# Editing a nanobody against a DNA-binding transcriptional regulator

A glutamate sits near the end of a helix in this DNA-binding transcriptional regulator, within reach of two loops of a nanobody binder. Every structure and binding outcome here comes from computation, not experiment.

Target: MELEKLPLEQRVEQMKHTRLRPKDAAALFRVTRQALYKWMKDPEMAFPRPQKVNKNYAFWIEYDLRTWAETKGIDLTGPTK

Starting nanobody: QVQLVESGGGVVQTGDSLMLSCTVSGHSLSDLAVGWFRQTPRKQREFVAAINRLGTRTIYGNSVKGRFTVSRDNAKNMVYLRMNSLKPEDTAVYFCAVTLAVGTLESDEKEYDYWGQGTQVTVSS

Here is the predicted structure of the unmutated complex.
């Protein structure tokens, strides 16, 4: 039974408020954190800047990272694809 | 709350072209990927085409590749399916459907959350 899936509207709002710390953001793209930082420095990649709460706490919004992936033609459909 | 209404169906001849529209209300289309599916009375629902939120990626079912083109206009909350070189085998009720798919694009009907009621396309030989 597949009842654990939230309604569409809630899933949209959840993704727009989901904070990804550097480790989680790297995992989303299946790369290292070092690769993410290189993407931020590369003008052609134009990887989004994180929001910072303080020197030790920075995050990205999941919706924004996934949107960036779409602009770059990056497919996030899963490990084997 | 999300409602989808297909339009543009009708009766046409083999070889004709037809454009279907899907109007989405109750939510911004810019958050959503859109799929087109079709159904005949004797077969399971068949995947036709899908387009991601930004319109930068599309996928097509094998039976329609090269003949059908899906597109979207997010400002108007509309998605289109242009069908060229129509064949009697394309006769079906066509549905649009939406899902949250950001960075991915799905052809499995079970991944789609809201569906229109469908529009009939009939292709005469």
């Amino acid at each position: 039974m597949e009842l654990e899936k939230l309604p569409l509207e809630q899933r949209v709002e959840q993704m727009k408020h989901t904070r990804l710390r550097p480790k989680d953001a790297a995992a989303l793209f299946r790369v290292t954190r070092q690769a993410l930082y290189k993407w931020m420095k590369d003008p052609e990649m134009a990887f989004p800047r994180p929001q910072k709460v303080n020197k030790n706490y920075a995050f990205w919004i999941e919706y924004d990272l996934r949107t960036w992936a779409e602009t770059k033609g990056i497919d996030l459909t899963g490990p084997t694809k | 709350q999300v409602q989808l209404v297909e339009s543009g169906g009708g009766v046409v001849q083999t070889g004709d072209s037809l454009m279907l529209s899907c109007t989405v209300s109750g939510h911004s289309l810019s958050d959503l990927a859109v799929g087109w599916f079709r159904q005949t009375p004797r077969k399971q629902r068949e995947f036709v085409a899908a387009i991601n939120r930004l319109g930068t990626r599309t996928i097509y079912g094998n039976s329609v590749k090269g003949r059908f083109t899906v597109s979207r206009d997010n400002a108007k909350n509309m998605v289109y399916l242009r069908m060229n070189s129509l064949k009697p085998e394309d006769t079906a009720v066509y549905f649009c459907a939406v899902t949250l798919a950001v960075g991915t694009l799905e052809s499995d009907e079970k991944e789609y959350d809201y569906w229109g009621q469908g529009t009939q396309v009939t292709v005469s030989s």

Numbering is sequential along each chain, not by an antibody scheme. Each step edits the parent sequence, the best nanobody so far, and is compared with it.

## Step 1

Would Leu32Ser loosen the binder's grip? No, the predicted grip is about the same, and the parent sequence stays. In CDR1, leucine rests against target Leu8, while serine only grazes it. Binder His27 and Leu100 pick up contact with Leu8, which may compensate.

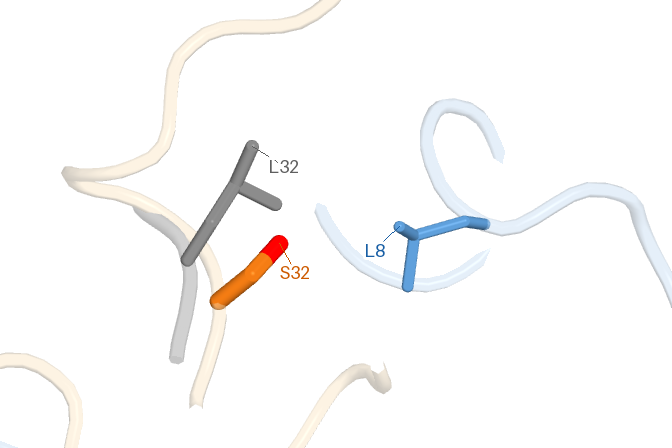
Leu32Ser beside target Leu8, with the old side chain gray, the new one orange and target residues blue. In every panel, a dashed line is a polar contact in that particular model; only those that persist from model to model count as bonds in the text.

## Step 2

Does Asp31Ile disrupt association? Yes, predicted association weakens. This CDR1 aspartate touches target Val12, forms a salt bridge with Lys16 and hydrogen-bonds to Tyr63. Isoleucine can make neither polar bond and finds no lasting contact.

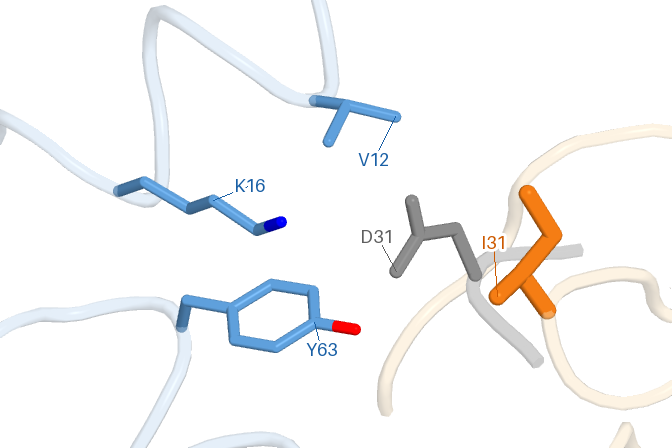
Asp31Ile with target Val12, Lys16 and Tyr63.

## Step 3

Does Arg53Lys make a better binder? Yes, by prediction, and it enters the parent sequence. In CDR2, lysine keeps arginine's hydrogen bonds to target Tyr63 and Thr67 but trades the Glu70 salt bridge for a backbone hydrogen bond. Binder Asn52 and Leu54 also gain hydrogen bonds to Glu70, suggesting that the slimmer side chain lets the loop settle.

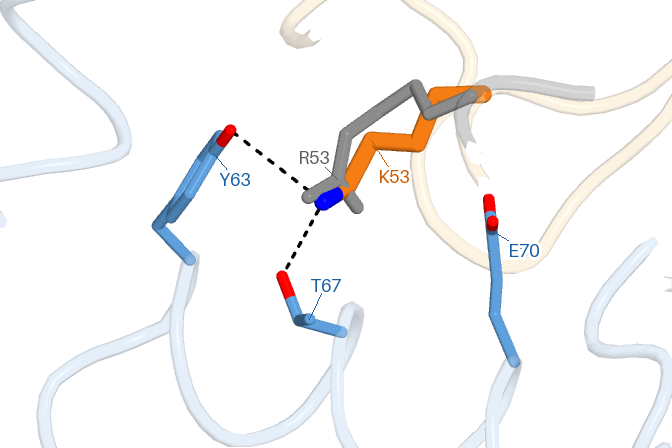
Arg53Lys with target Tyr63, Thr67 and Glu70.

## Step 4

Would Gly103Leu make the complex more or less stable? Much less stable, as modelled. This CDR3 glycine bonds backbone to backbone with target Leu76, an approach that probably leaves little room for a side chain. The leucine variant yields no reliable binding arrangement.

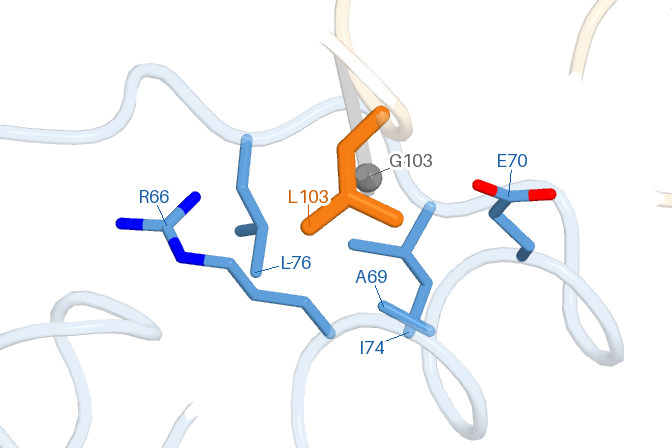
Gly103Leu near target Arg66, Glu70 and Leu76.

## Step 5

Does Asp31Leu help, hurt or do neither? It hurts predicted binding badly, and the binder cannot be placed with confidence. Like isoleucine, leucine cannot replace aspartate's bonds to target Lys16 and Tyr63, the likely cost in both cases.

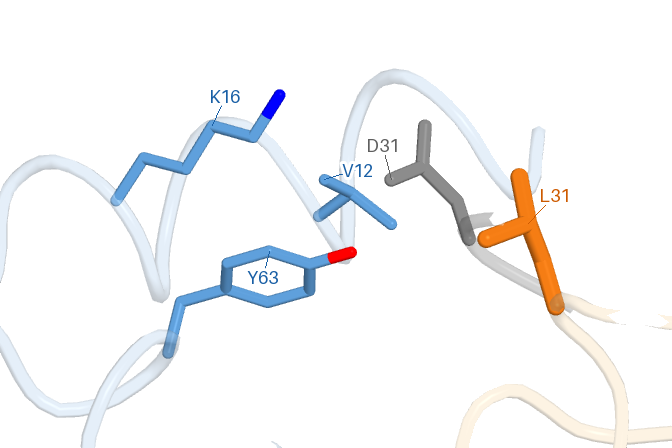
Asp31Leu with target Val12, Lys16 and Tyr63.

## Step 6

Does Gly103Asp leave the target bound more firmly? No, far less firmly in the prediction. No trustworthy pose emerges to preserve glycine's backbone bond with target Leu76. A charged side chain fares like a greasy one, pointing to space or backbone shape as the constraint.

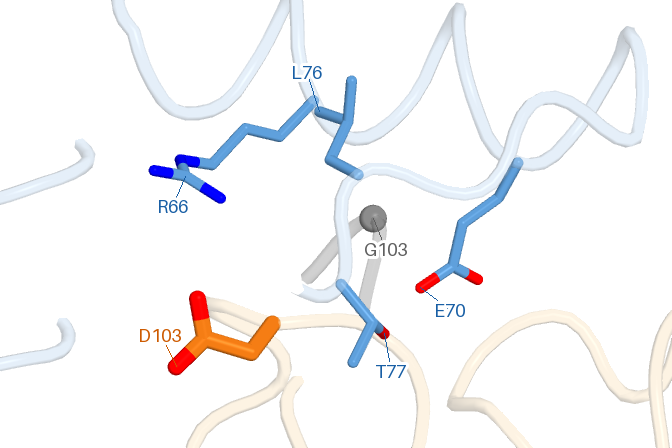
Gly103Asp laid onto the parent sequence's pose, near target Arg66, Glu70, Leu76 and Thr77.

## Step 7

Would Thr104Ile cost the binder its grip? Yes, the predicted grip loosens greatly. In CDR3, threonine nestles against target Leu76 and Thr77, whereas the larger, nonpolar isoleucine only brushes Asp75 and Thr77. Three CDR2 hydrogen bonds to target Glu70 also vanish, suggesting a wider shift.

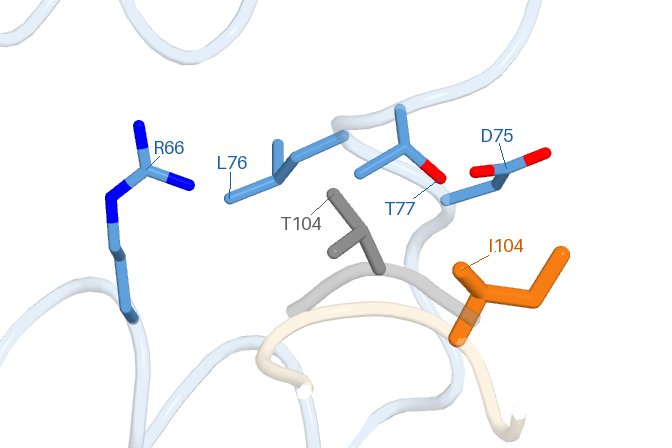
Thr104Ile with target Asp75, Leu76 and Thr77.

## Step 8

Does Tyr114Asn disrupt association? No, predicted association improves, and the edit joins Arg53Lys in the parent sequence. The CDR3 tyrosine leans on target Leu8, which asparagine scarcely reaches. Binder Leu54 and Val102 gain contact with target Thr67, so removing the ring may let the binder seat better elsewhere.

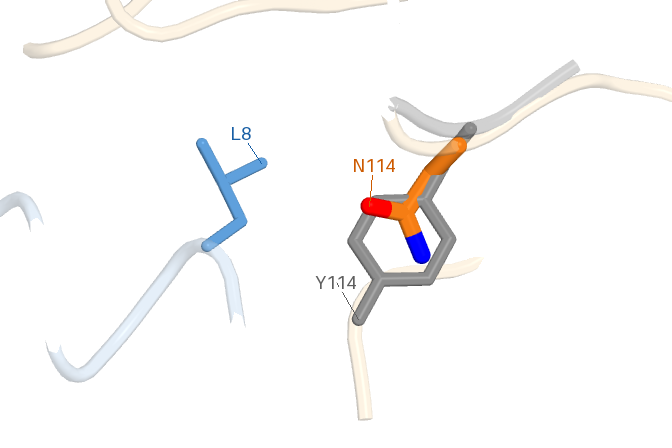
Tyr114Asn beside target Leu8.

## Step 9

Does Arg57Tyr make a better binder? No, a far worse one by prediction. This CDR2 arginine lies against target Asp75 and forms a salt bridge with it. Uncharged tyrosine makes no persistent contact, so the charge pair probably matters.

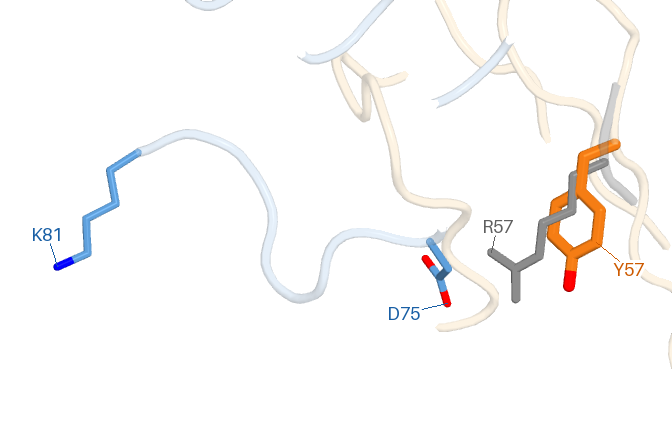
Arg57Tyr with target Asp75 and Lys81.

## Step 10

Would Asp113Arg raise or lower the complex's stability? Computed stability falls sharply. The CDR3 aspartate forms salt bridges with target Lys5 and Arg11. Arginine loses both and puts a positive charge beside Arg11, likely turning attraction into repulsion.

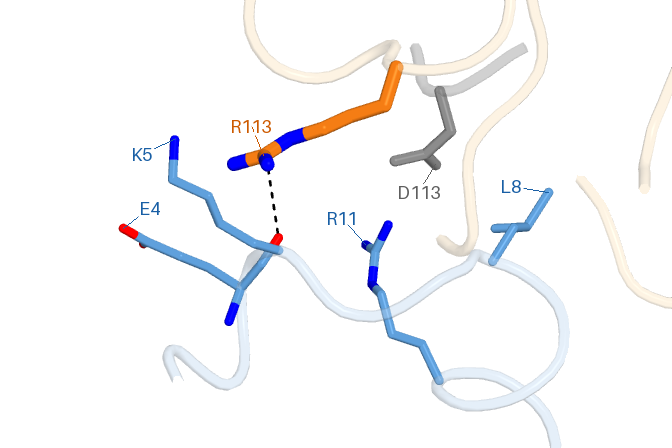
Asp113Arg with target Lys5, Leu8 and Arg11.

## Step 11

Is Leu100Trp helpful, harmful or neutral? Very harmful to predicted binding. In CDR3, leucine fits against target Arg11, Val12 and Met15. Tryptophan exchanges Met15 for Leu8, while binder His27 and Asp31 lose contact with Val12, as though the bulky ring displaces CDR1.

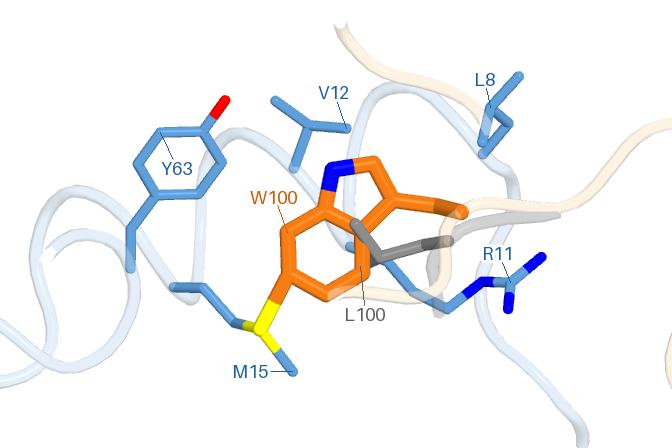
Leu100Trp with target Leu8, Arg11, Val12 and Met15.

## Step 12

Is the target held more firmly with Leu32Ile? No, the modelled hold is far weaker. Both side chains touch target Leu8, but binder Asn52 loses its bond to target Glu70, and Leu54 and Val102 lose Thr67. Since serine was tolerated in an earlier parent sequence, isoleucine's branching near the backbone may be at fault.

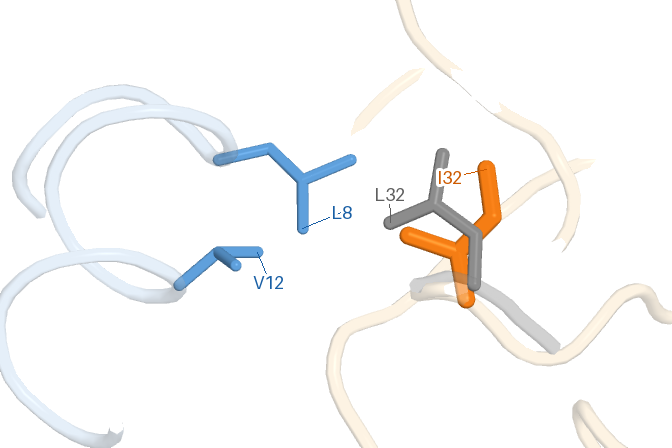
Leu32Ile with target Leu8 and Val12.

## Step 13

Would Lys110Leu loosen the grip? Yes, the predicted grip weakens. At this CDR3 position, lysine and leucine alike only skim target Lys5, so direct contacts do not explain the result. Elsewhere, binder Lys53 loses its backbone bond to target Glu70.

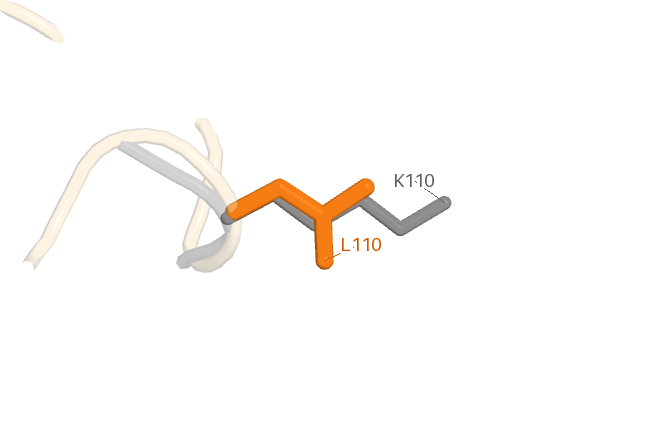
Lys110Leu, with no target residue close enough to be drawn.

## Step 14

Does Leu54Asp disturb association? Yes, severely in the prediction, leaving no dependable pose. This CDR2 leucine covers target Thr67, Glu70 and Thr71 and makes a backbone bond to Glu70. Aspartate offers less nonpolar surface and would probably repel that glutamate.

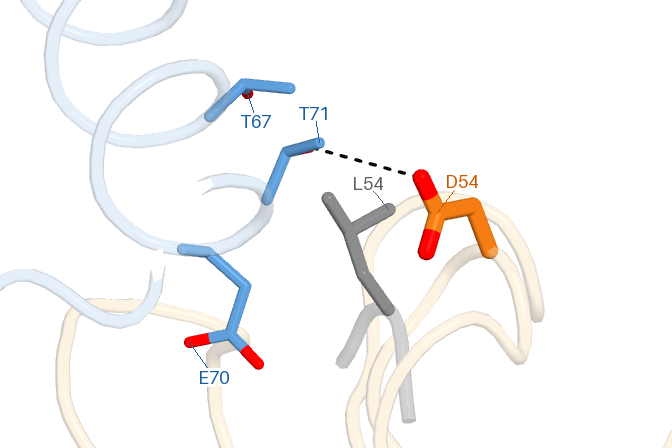
Leu54Asp with target Thr67, Glu70 and Thr71.

## Step 15

Does Leu100Val improve the binder? No, it is predicted to bind worse. Valine keeps target Arg11 and Val12 and adds Leu8, but loses leucine's contact with Met15. It may simply be too short to span the patch.

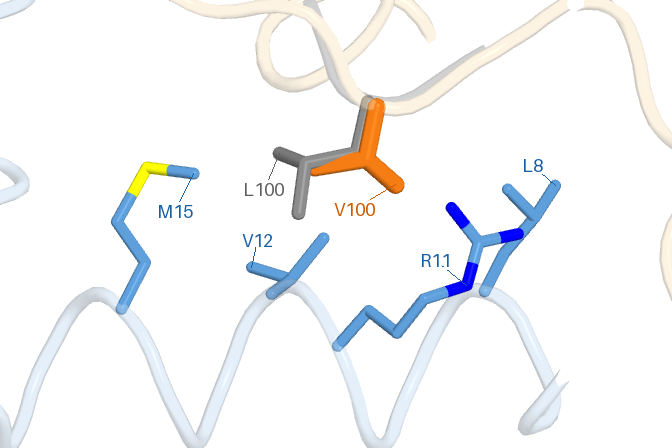
Leu100Val with target Leu8, Arg11, Val12 and Met15.

## Step 16

Would the complex be more or less stable with Asn52Arg? Much less stable, as computed, with no credible placement of the binder. The CDR2 asparagine touches and hydrogen-bonds to target Glu70. Arginine's charge complements glutamate, but its length probably does not fit here.

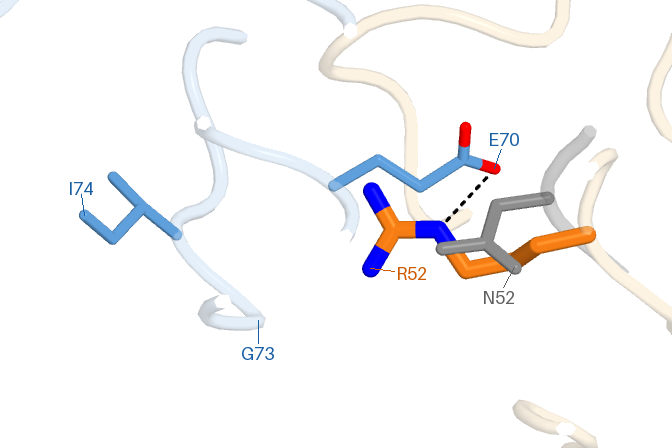
Asn52Arg with target Glu70, Gly73 and Ile74.

## Step 17

Does Asp113Glu help, hurt or change nothing? It greatly hurts predicted binding. Glutamate keeps the salt bridge to target Arg11 and touches Leu8, but loses the bridge to Lys5. Binder Lys53 and Leu54 also lose backbone bonds to target Glu70. Length evidently matters as well as charge.

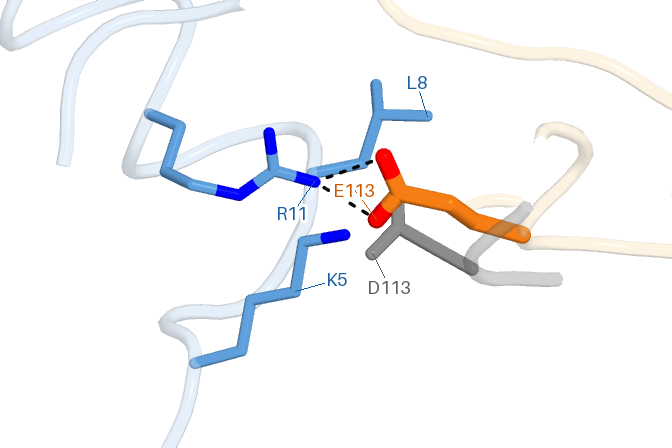
Asp113Glu with target Lys5, Leu8 and Arg11.

## Step 18

Does Leu100Phe secure the target more firmly? No, less firmly in the model. Phenylalanine keeps target Arg11, Val12 and Met15 and adds Tyr63, yet binder Asp31 loses target Val12 and Leu54 loses Thr67. With valine and tryptophan also behind, leucine's size and shape appear to fit best.

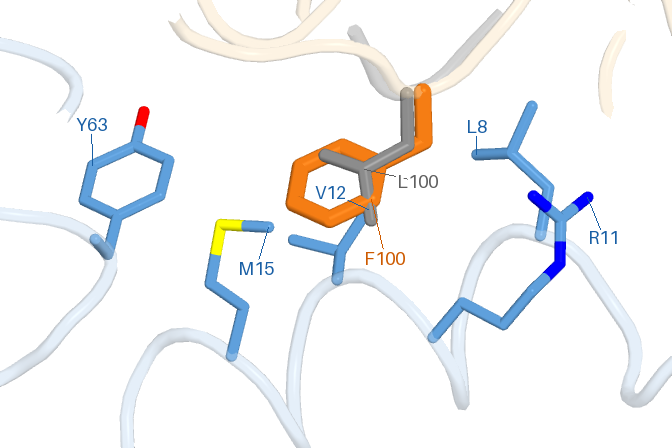
Leu100Phe with target Arg11, Val12, Met15 and Tyr63.

## Step 19

Would Gly103Ser weaken the grip? Yes, the predicted loss is large. Serine keeps glycine's backbone bond to target Glu70 and touches Leu76, but the backbone pairing with Leu76 disappears. Even a small side chain seems too much here.

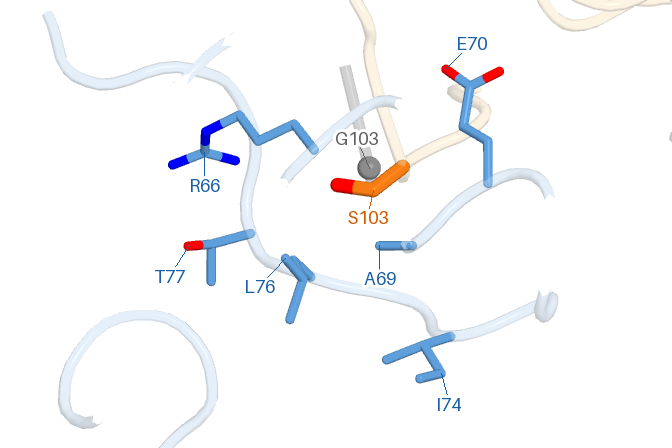
Gly103Ser with target Arg66, Glu70 and Leu76.

## What the target wants

The best design comes from step 8 and carries Arg53Lys and Tyr114Asn. It is predicted to bind far better than the starting nanobody, though confidence in its modelled interface is only moderate.

Final nanobody: QVQLVESGGGVVQTGDSLMLSCTVSGHSLSDLAVGWFRQTPRKQREFVAAINKLGTRTIYGNSVKGRFTVSRDNAKNMVYLRMNSLKPEDTAVYFCAVTLAVGTLESDEKEYDNWGQGTQVTVSS

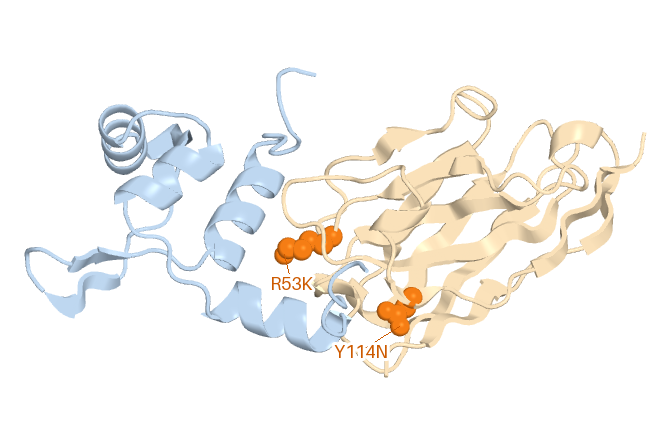
The final complex, with the target pale blue, the binder pale orange and side chains that differ from the start as orange spheres.

Around target Tyr63, Thr67 and Glu70, the predictions favor a close-fitting CDR2: compact, polar Asn52, hydrogen-bonding Lys53 and nonpolar Leu54. In CDR3, they favor Gly103 and Thr104 against the target's Leu76 loop, medium-sized Leu100 against Val12 and Met15, and asparagine over tyrosine at 114.

They also favor three charge pairings: binder Asp31 with target Lys16, binder Arg57 with target Asp75, and binder Asp113 with target Lys5 and Arg11.

On the binder, the predictions argue against removing those charges, lengthening Asp113 or Asn52, resizing Leu100, or adding a side chain at 103. They likewise disfavor an acid at 54, isoleucine at 32 or 104, and leucine at 110.